Tuning a nanobody against an ABM domain-containing protein

The starting design is a nanobody (VHH) with this sequence: EVQLVESGGGLVQAGGSLRLSCAASGFTVSDYPMYWYRQAPGKEREWVAAILEDGKTSYADSVKGRFTISRDNSKNTVYLQMNSLKPEDTAVYYCNVEYWDGSAYEEHYWGQGTQVTVSS

Its target is an ABM domain-containing protein from Sphingomonadales, or possibly one domain of it: MQNLVFVRFFPKEGAFDRVKAILETMVENTRTEPGCLVYDLYEVKDPEGNGGVLGLVEQYRDDAALLAHREYQYYKDYRATIMDYLRAPIEVNLLNPIDVR

The two are predicted to dock like this:
């Protein structure tokens, strides 16, 4: 249960579908990586119940797999492309397990 | 050791300009995403601008067209040129890097900030 990652994306007004499309391409690409265990795309509701935020739950076999993920050209291309459609930088949260099954 | 040192803040009249600098050490500014953030009194820190490894830039809507992020790789420094300043731009401005050194985990390193005050 290594390297669980929470990622949130904050699309600009009118950009939700474009951001979702970019992330759907990332889902296809990332799931081909030998070290990727989980790469799942979600819409995230905030505490006030508003949607419009996209989320990824990611899990990699180990630290080396996560580093390798960041070195693929499609990862770099997605980071460069997606920023035009966001109202804030990508929020990345790395999780250390405390009590997980 | 990763360090970021901001400078160039000050007091300026509305409509004026300032250029902030962020001198980086411990890494090469063109290898990692670099950001400017700001925090006004009583508000949460908000993103202002980004410059990516390949030089692509992005801006918050509130500053687009007025602010320009850039870098000088020979000086290992990132800049924020702020034009047409408004009282709403008053904040502490922070430089930030998404950095990793071979560890699996990216970390955000922050400078100490530089105060920008725009009087009406």
């Amino acid at each position: 249960m290594q390297n669980l990652v929470f990622v949130r994306f904050f699309p600009k007004e009118g950009a939700f579908d474009r951001v979702k499309a970019i992330l759907e391409t990332m889902v296809e690409n990332t799931r081909t990586e030998p070290g990727c265990l989980v790469y799942d795309l979600y819409e995230v509701k905030d505490p006030e119940g508003n949607g419009g935020v996209l989320g990824l739950v990611e899990q990699y076999r180990d630290d080396a797999a996560l580093l390798a993920h960041r070195e693929y050209q499609y990862y770099k291309d997605y980071r460069a492309t997606i920023m035009d459609y966001l109202r804030a930088p990508i929020e990345v949260n790395l999780l250390n397990p405390i009590d997980v099954r | 050791e990763v360090q970021l040192v901001e400078s160039g803040g000050g007091l300026v009249q509305a409509g004026g300009s300032l250029r902030l600098s962020c001198a980086a050490s411990g890494f090469t500014v063109s290898d990692y995403p670099m950001y400017w953030y700001r925090q006004a009194p009583g508000k949460e820190r908000e993103w202002v601008a980004a410059i990516l490894e390949d030089g692509k830039t992005s801006y918050a809507d509130s500053v687009k067209g007025r602010f320009t992020i850039s870098r000088d790789n020979s000086k290992n420094t990132v800049y924020l040129q702020m034009n047409s300043l408004k009282p709403e731009d008053t904040a502490v401005y922070y430089c930030n890097v998404e950095y990793w050194d071979g560890s699996a985990y990216e970390e955000h390193y922050w400078g100490q900030g530089t105060q920008v005050t725009v009087s009406s």

Nothing here is measured: the structures are predicted, and the effect of each substitution is inferred from how a model rates the interface. Numbering is sequential along each chain, not by an antibody scheme, and residues are the binder's unless marked as the target's.

At the start, framework residue W47 lies against target M83, R87, A88 and P89, while Y35 and Y37 also meet that proline. In CDR2, L52, K56 and S58 cover target A80 and M83, and K56 forms a salt bridge with target D84. D61 pairs with target K12, with the like-charged K64 nearby. Target R79 has a hydrogen bond to Y35 and a salt bridge to E98. Further along CDR3, W100 and E106 meet target R70, and Y105 reaches target N3 and L94.

Problem 1. What does E98->M, in CDR3, do to the starting design?

Solution. Predicted affinity falls, and the starting design stays. Methionine is uncharged and cannot keep glutamate's salt bridge with target R79. That loss is a plausible cause, though the model cannot place the variant reliably enough to show its contacts.

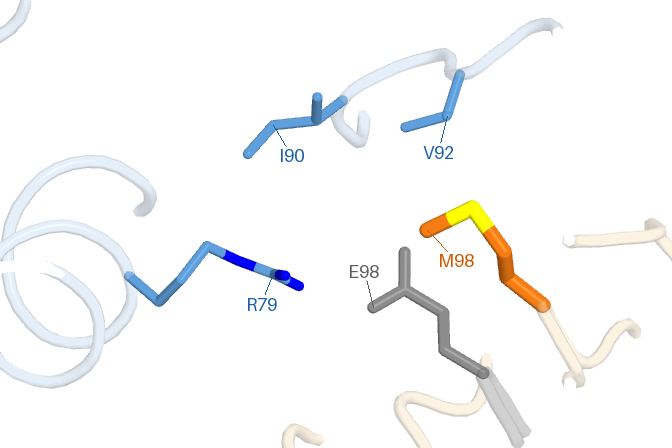
E98->M is shown with the old side chain in gray, the new one in orange, and target R79, I90 and V92 in blue. Dashes in these pictures mark polar contacts in a single prediction; a bond that most other predictions lack is treated as absent in the text.

Problem 2. How does T57->M/W100->Y/G102->N/A104->P compare with the starting design?

Solution. It performs about the same in silico and is not kept. Y100 rests against target R70 as tryptophan does, and P104 gains contact with target D63, while M57 and N102 make little or none. However, K56 leaves target A80, and Y105 loses its hydrogen bond to target N3. The gains and losses may cancel.

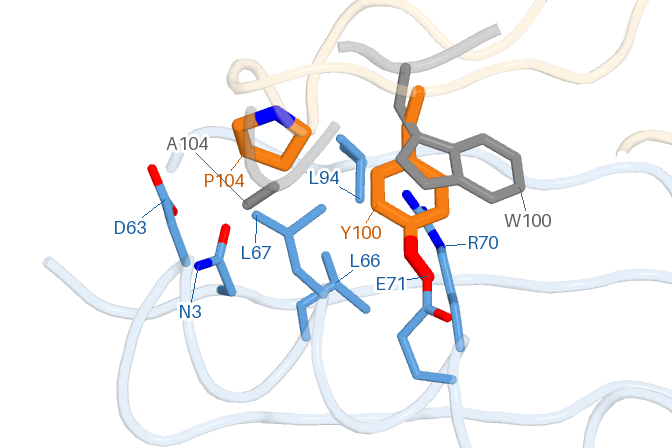
A104->P and W100->Y appear with target D63, L66, L67 and R70.

Problem 3. What follows from Y35->T/S103->Y/Y105->D?

Solution. The variant underperforms in silico and is dropped. It gives up two interface tyrosines: Y35, at target R79 and P89, and Y105, at target N3 and L94. Shorter polar side chains probably cannot replace that packing, but the new pose is too uncertain to confirm this or to judge Y103.

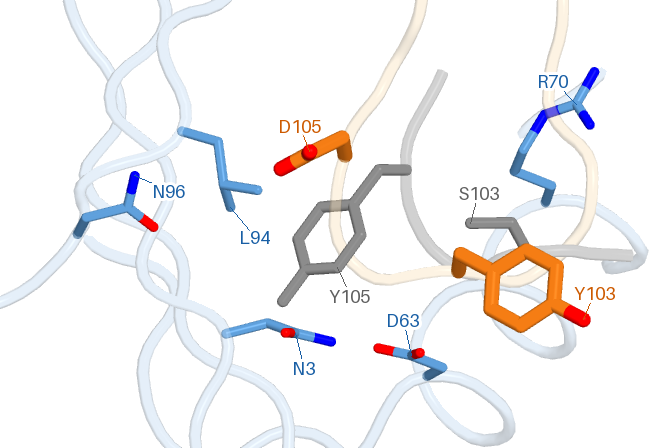
Y105->D and S103->Y are drawn with target N3, D63, R70 and L94.

Problem 4. How does the model respond to L52->Y/K56->E/Y105->F?

Solution. This step is predicted to diminish binding, so the starting design stands. No dependable pose emerges, but the old contacts suggest reasons. E56 puts a negative charge where lysine pairs with target D84, Y52 adds bulk at target A80 and M83, and F105 lacks the hydroxyl for bonding to target N3.

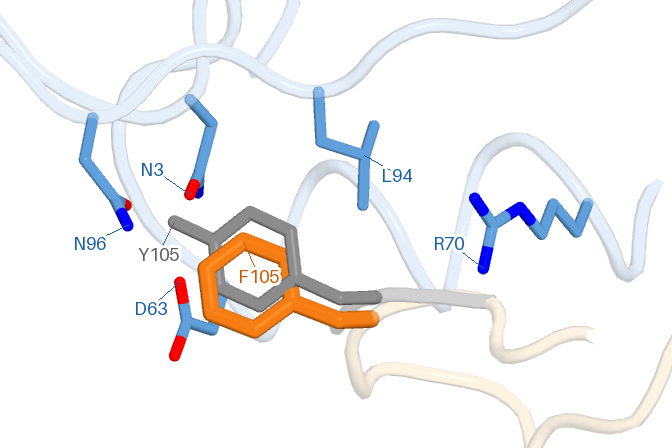
Y105->F is overlaid on the earlier design's pose, near target N3 and L94.

Problem 5. What is the effect of P33->D alone, in CDR1?

Solution. Predicted affinity is essentially unchanged, and the substitution is not retained. Proline only grazes target R79, whereas aspartate forms a salt bridge with it. Meanwhile, Y105 loses its hydrogen bond to target N3, which may offset the new pairing.

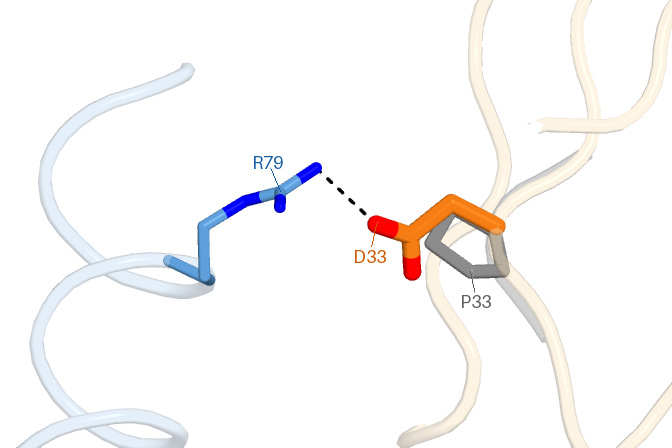
P33->D is shown beside target R79.

Problem 6. How does Y32->H/G102->R/Y105->I/H108->R fare?

Solution. It outperforms the starting design in silico and becomes the best design so far. R108 makes a hydrogen bond to the backbone of target I90, where histidine has no lasting contact. I105 still packs against target L94 but gives up the bond to target N3, and A104 settles onto target L67. R102 only brushes the target, and H32 has no steady contact. The longer reach of R108 may help, though no substitution is isolated.

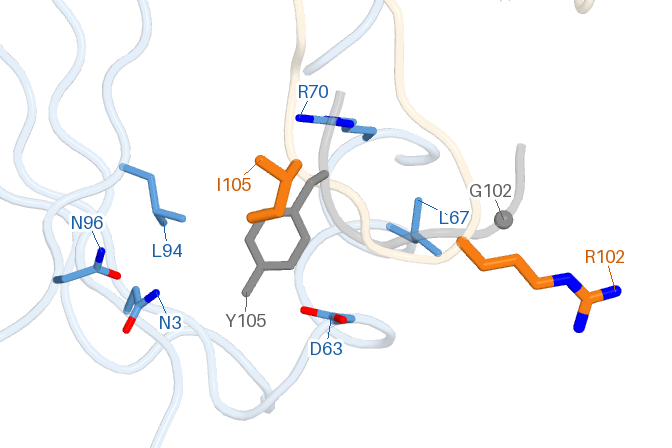
Y105->I and G102->R appear with target N3, D63, L67 and L94.

Problem 7. What happens when E106->V is added to this design?

Solution. Predicted affinity rises, and V106 is carried forward. Glutamate's salt bridge with target R70 and contact with target V92 give way to valine packing against target L94. Elsewhere, E53 takes over the pairing with target R70, and W100 gains target L66 and V92. A small nonpolar side chain seems to let CDR3 fit this hydrophobic patch more closely.

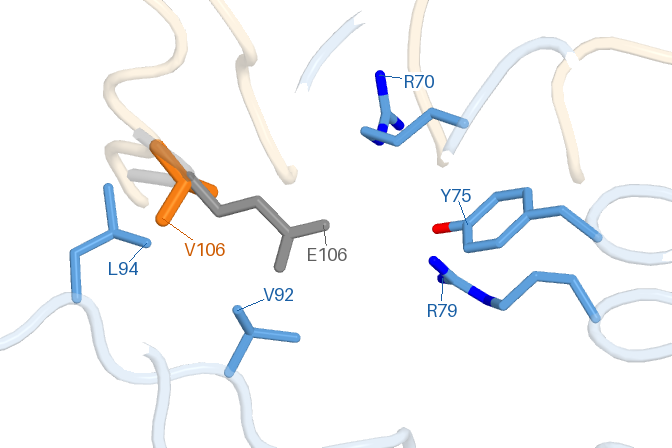
E106->V is drawn among target R70, Y75, R79, V92 and L94.

Problem 8. What does D54->S/T57->Y/R102->Y/I105->Y do to the best design so far?

Solution. By the model, the variant is far less likely to bind, and it is discarded. These positions touch the target lightly at most, before or after, so their own contacts explain little. The harm may be indirect, since E53 loses target R70 and W100 loses target L66 and V92.

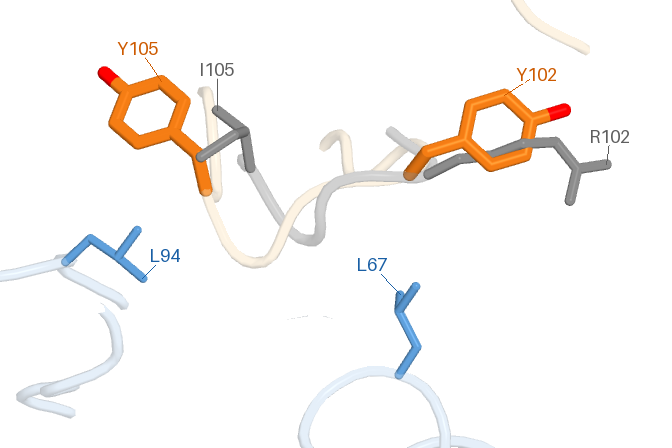
I105->Y and R102->Y are shown with target L67 and L94.

Problem 9. What comes of A50->P/Y59->K/S103->T?

Solution. Predicted affinity falls steeply, and nothing is kept. The contacts do not explain this: P50 packs more fully than alanine against target M83, W47 gains target L86, and positions 59 and 103 remain marginal. Proline might strain the strand leading into CDR2, but that is conjecture.

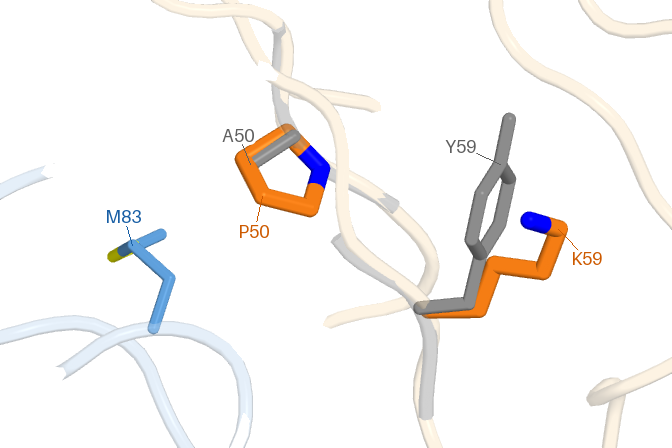
A50->P and Y59->K appear with target M83.

Problem 10. How does P33->V/W100->N/R102->Y/R108->I compare with the best design so far?

Solution. It underperforms badly in silico and is set aside. The model finds no convincing placement for it. Asparagine probably cannot span target L66, R70 and V92 as the broad ring of W100 does. Isoleucine's side chain also cannot make the hydrogen bond that R108 now donates to the backbone of target V92.

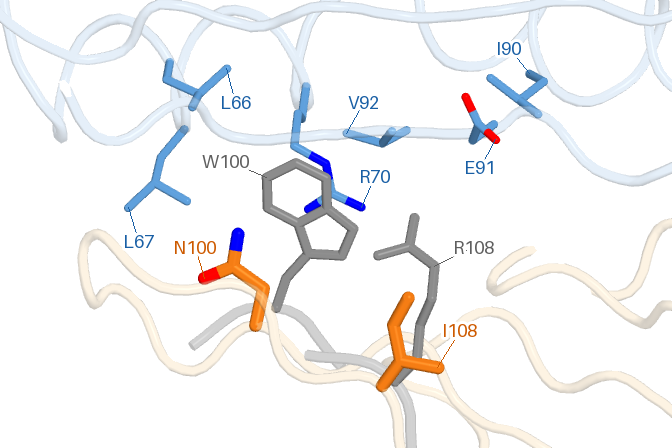
W100->N and R108->I are overlaid on the earlier design's pose, with target L66, R70, I90 and V92.

Problem 11. What is the result of P33->D/T57->P/D101->T?

Solution. This step is predicted to boost binding greatly, and all three substitutions join the best design so far. D33 turns a glancing contact with target R79 into a salt bridge, while E53 loses its pairing with target R70. Positions 57 and 101 still only skim target D84 and L67, respectively. Because P33->D alone is neutral in step 5, the gain may depend on the revised CDR3 or on the accompanying substitutions.

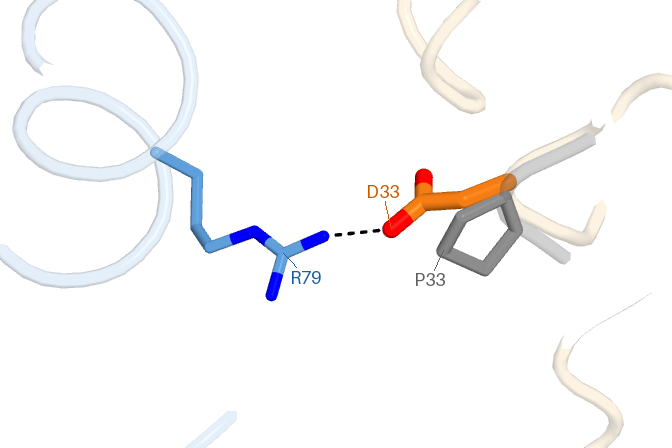
P33->D is drawn next to target R79.

Problem 12. In this setting, what does the reversal V106->E do?

Solution. Predicted affinity falls sharply, so valine stays. Glutamate loses the packing against target L94, only grazes it and target V92, and does not recover its old salt bridge. Together with step 7, this single substitution suggests that the site prefers a nonpolar side chain to an acidic one.

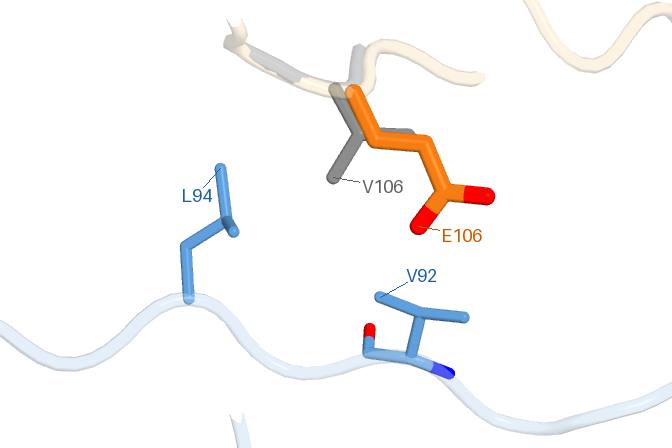
V106->E is shown with target V92 and L94.

Problem 13. How does L52->S/S103->D/A104->G turn out?

Solution. The model rates it much less likely to bind, and it is dropped. L52, which now lies against target R79, becomes a serine that merely brushes target A80. Glycine removes the methyl group with which A104 packs among target D63, L66 and L67, and D103 brings a like charge near target D63. Lost packing and repulsion may both count, even though I105 gains contact with target L94.

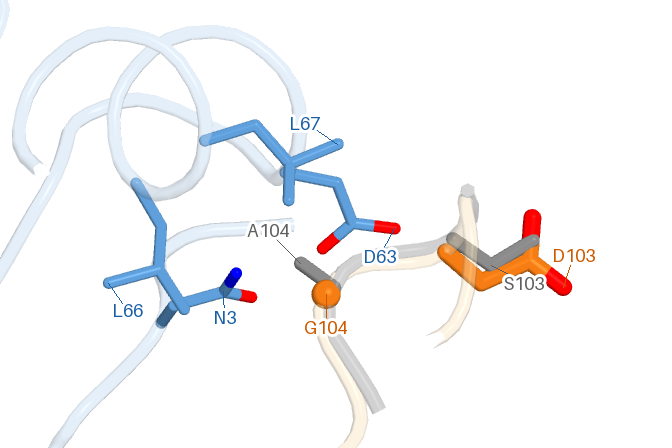
A104->G and S103->D appear with target N3, D63, L66 and L67.

Problem 14. What does K56->Y/T101->Y/V106->T change?

Solution. It is predicted to diminish binding substantially and is not adopted. Y56 still meets target A80 but trades the salt bridge with target D84 for packing and a hydrogen bond. Neither Y101 nor T106 holds a steady contact, W100 loses target V92, and A104 loses target D63 and L67. Threonine is shaped like valine but is polar, so the result fits a nonpolar preference at 106 without isolating it.

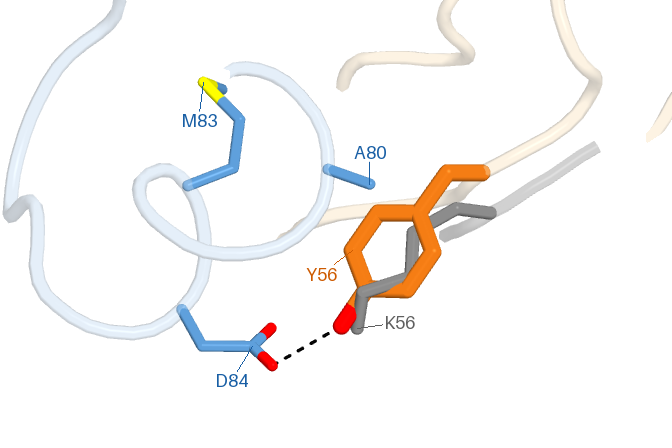
K56->Y is drawn with target A80, M83 and D84.

Problem 15. Where does H32->Y/D33->P/R102->L/I105->V lead?

Solution. It underperforms by a wide margin in silico, leaving the best design so far in place. P33 gives up the salt bridge with target R79, and L52 loses its packing on the same arginine. The other substituted positions have little or no contact either way. A weaker hold on target R79 is a likely cause, though not one tested alone.

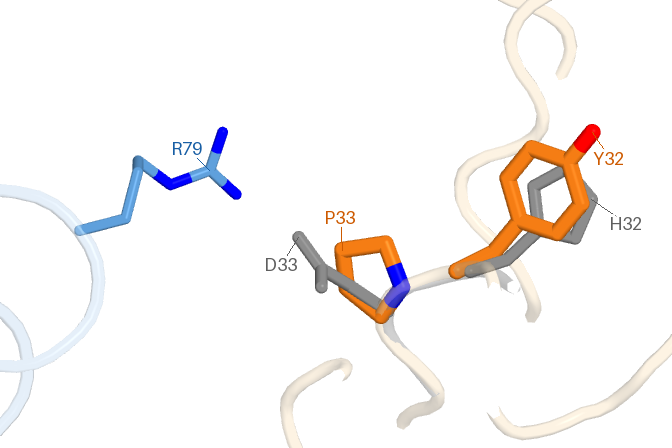
D33->P and H32->Y are shown with target R79.

Problem 16. What is predicted for D33->S/Y35->R/K56->R/T101->M?

Solution. Modelled affinity falls a long way, and the variant is rejected. Its pose is unreliable, so only the old contacts offer clues. S33 removes the charge that pairs with target R79, while R35 replaces a ring resting on target P89 with a positive charge that might repel target R79. R56 keeps lysine's charge, and its effect, like that of M101, cannot be separated out.

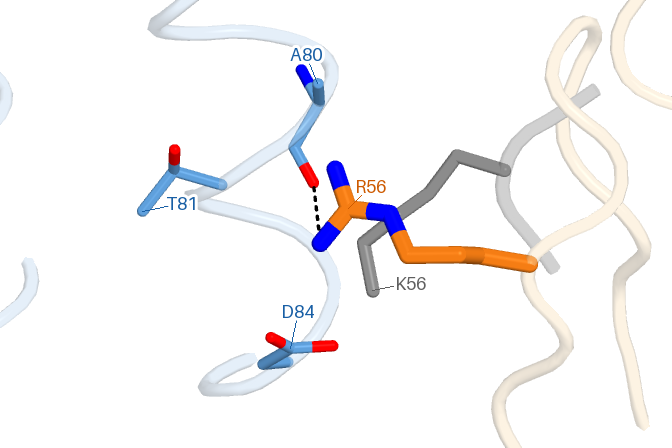
K56->R appears with target A80, T81 and D84.

The overall best design comes from step 11 and carries Y32->H/P33->D/T57->P/D101->T/G102->R/Y105->I/E106->V/H108->R. It far outperforms the start in silico, and the model is confident in its interface.

Its sequence is: EVQLVESGGGLVQAGGSLRLSCAASGFTVSDHDMYWYRQAPGKEREWVAAILEDGKPSYADSVKGRFTISRDNSKNTVYLQMNSLKPEDTAVYYCNVEYWTRSAIVERYWGQGTQVTVSS

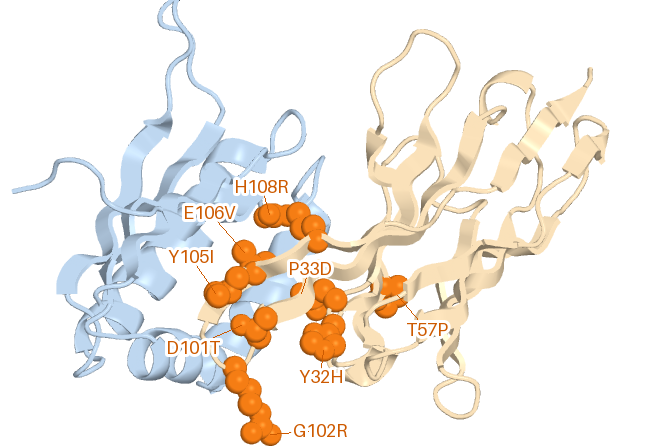
The whole complex shows the target in pale blue and the binder in pale orange, with side chains that differ from the start as orange spheres.

For this target, the predictions favor nonpolar packing from CDR3. The clearest case is valine at 106 against target L94. Around it, a large aromatic at 100 covers target L66, R70 and V92, alanine at 104 fits among target D63, L66 and L67, and arginine at 108 bonds to the target's backbone. They also favor complementary charges, with aspartate at 33 for target R79 and lysine at 56 for target D84, alongside packing from L52 and Y35. Apart from position 106, these preferences rest on grouped substitutions. W47, S58 and D61 also carry the modelled interface but are untested.

The predictions argue against glutamate at 106 once valine is established and, in the starting design, against methionine in place of E98. More tentatively, they disfavor shrinking the side chains at 35, 52, 100 or 104, putting proline at 50, and placing acidic residues near target D63 or D84.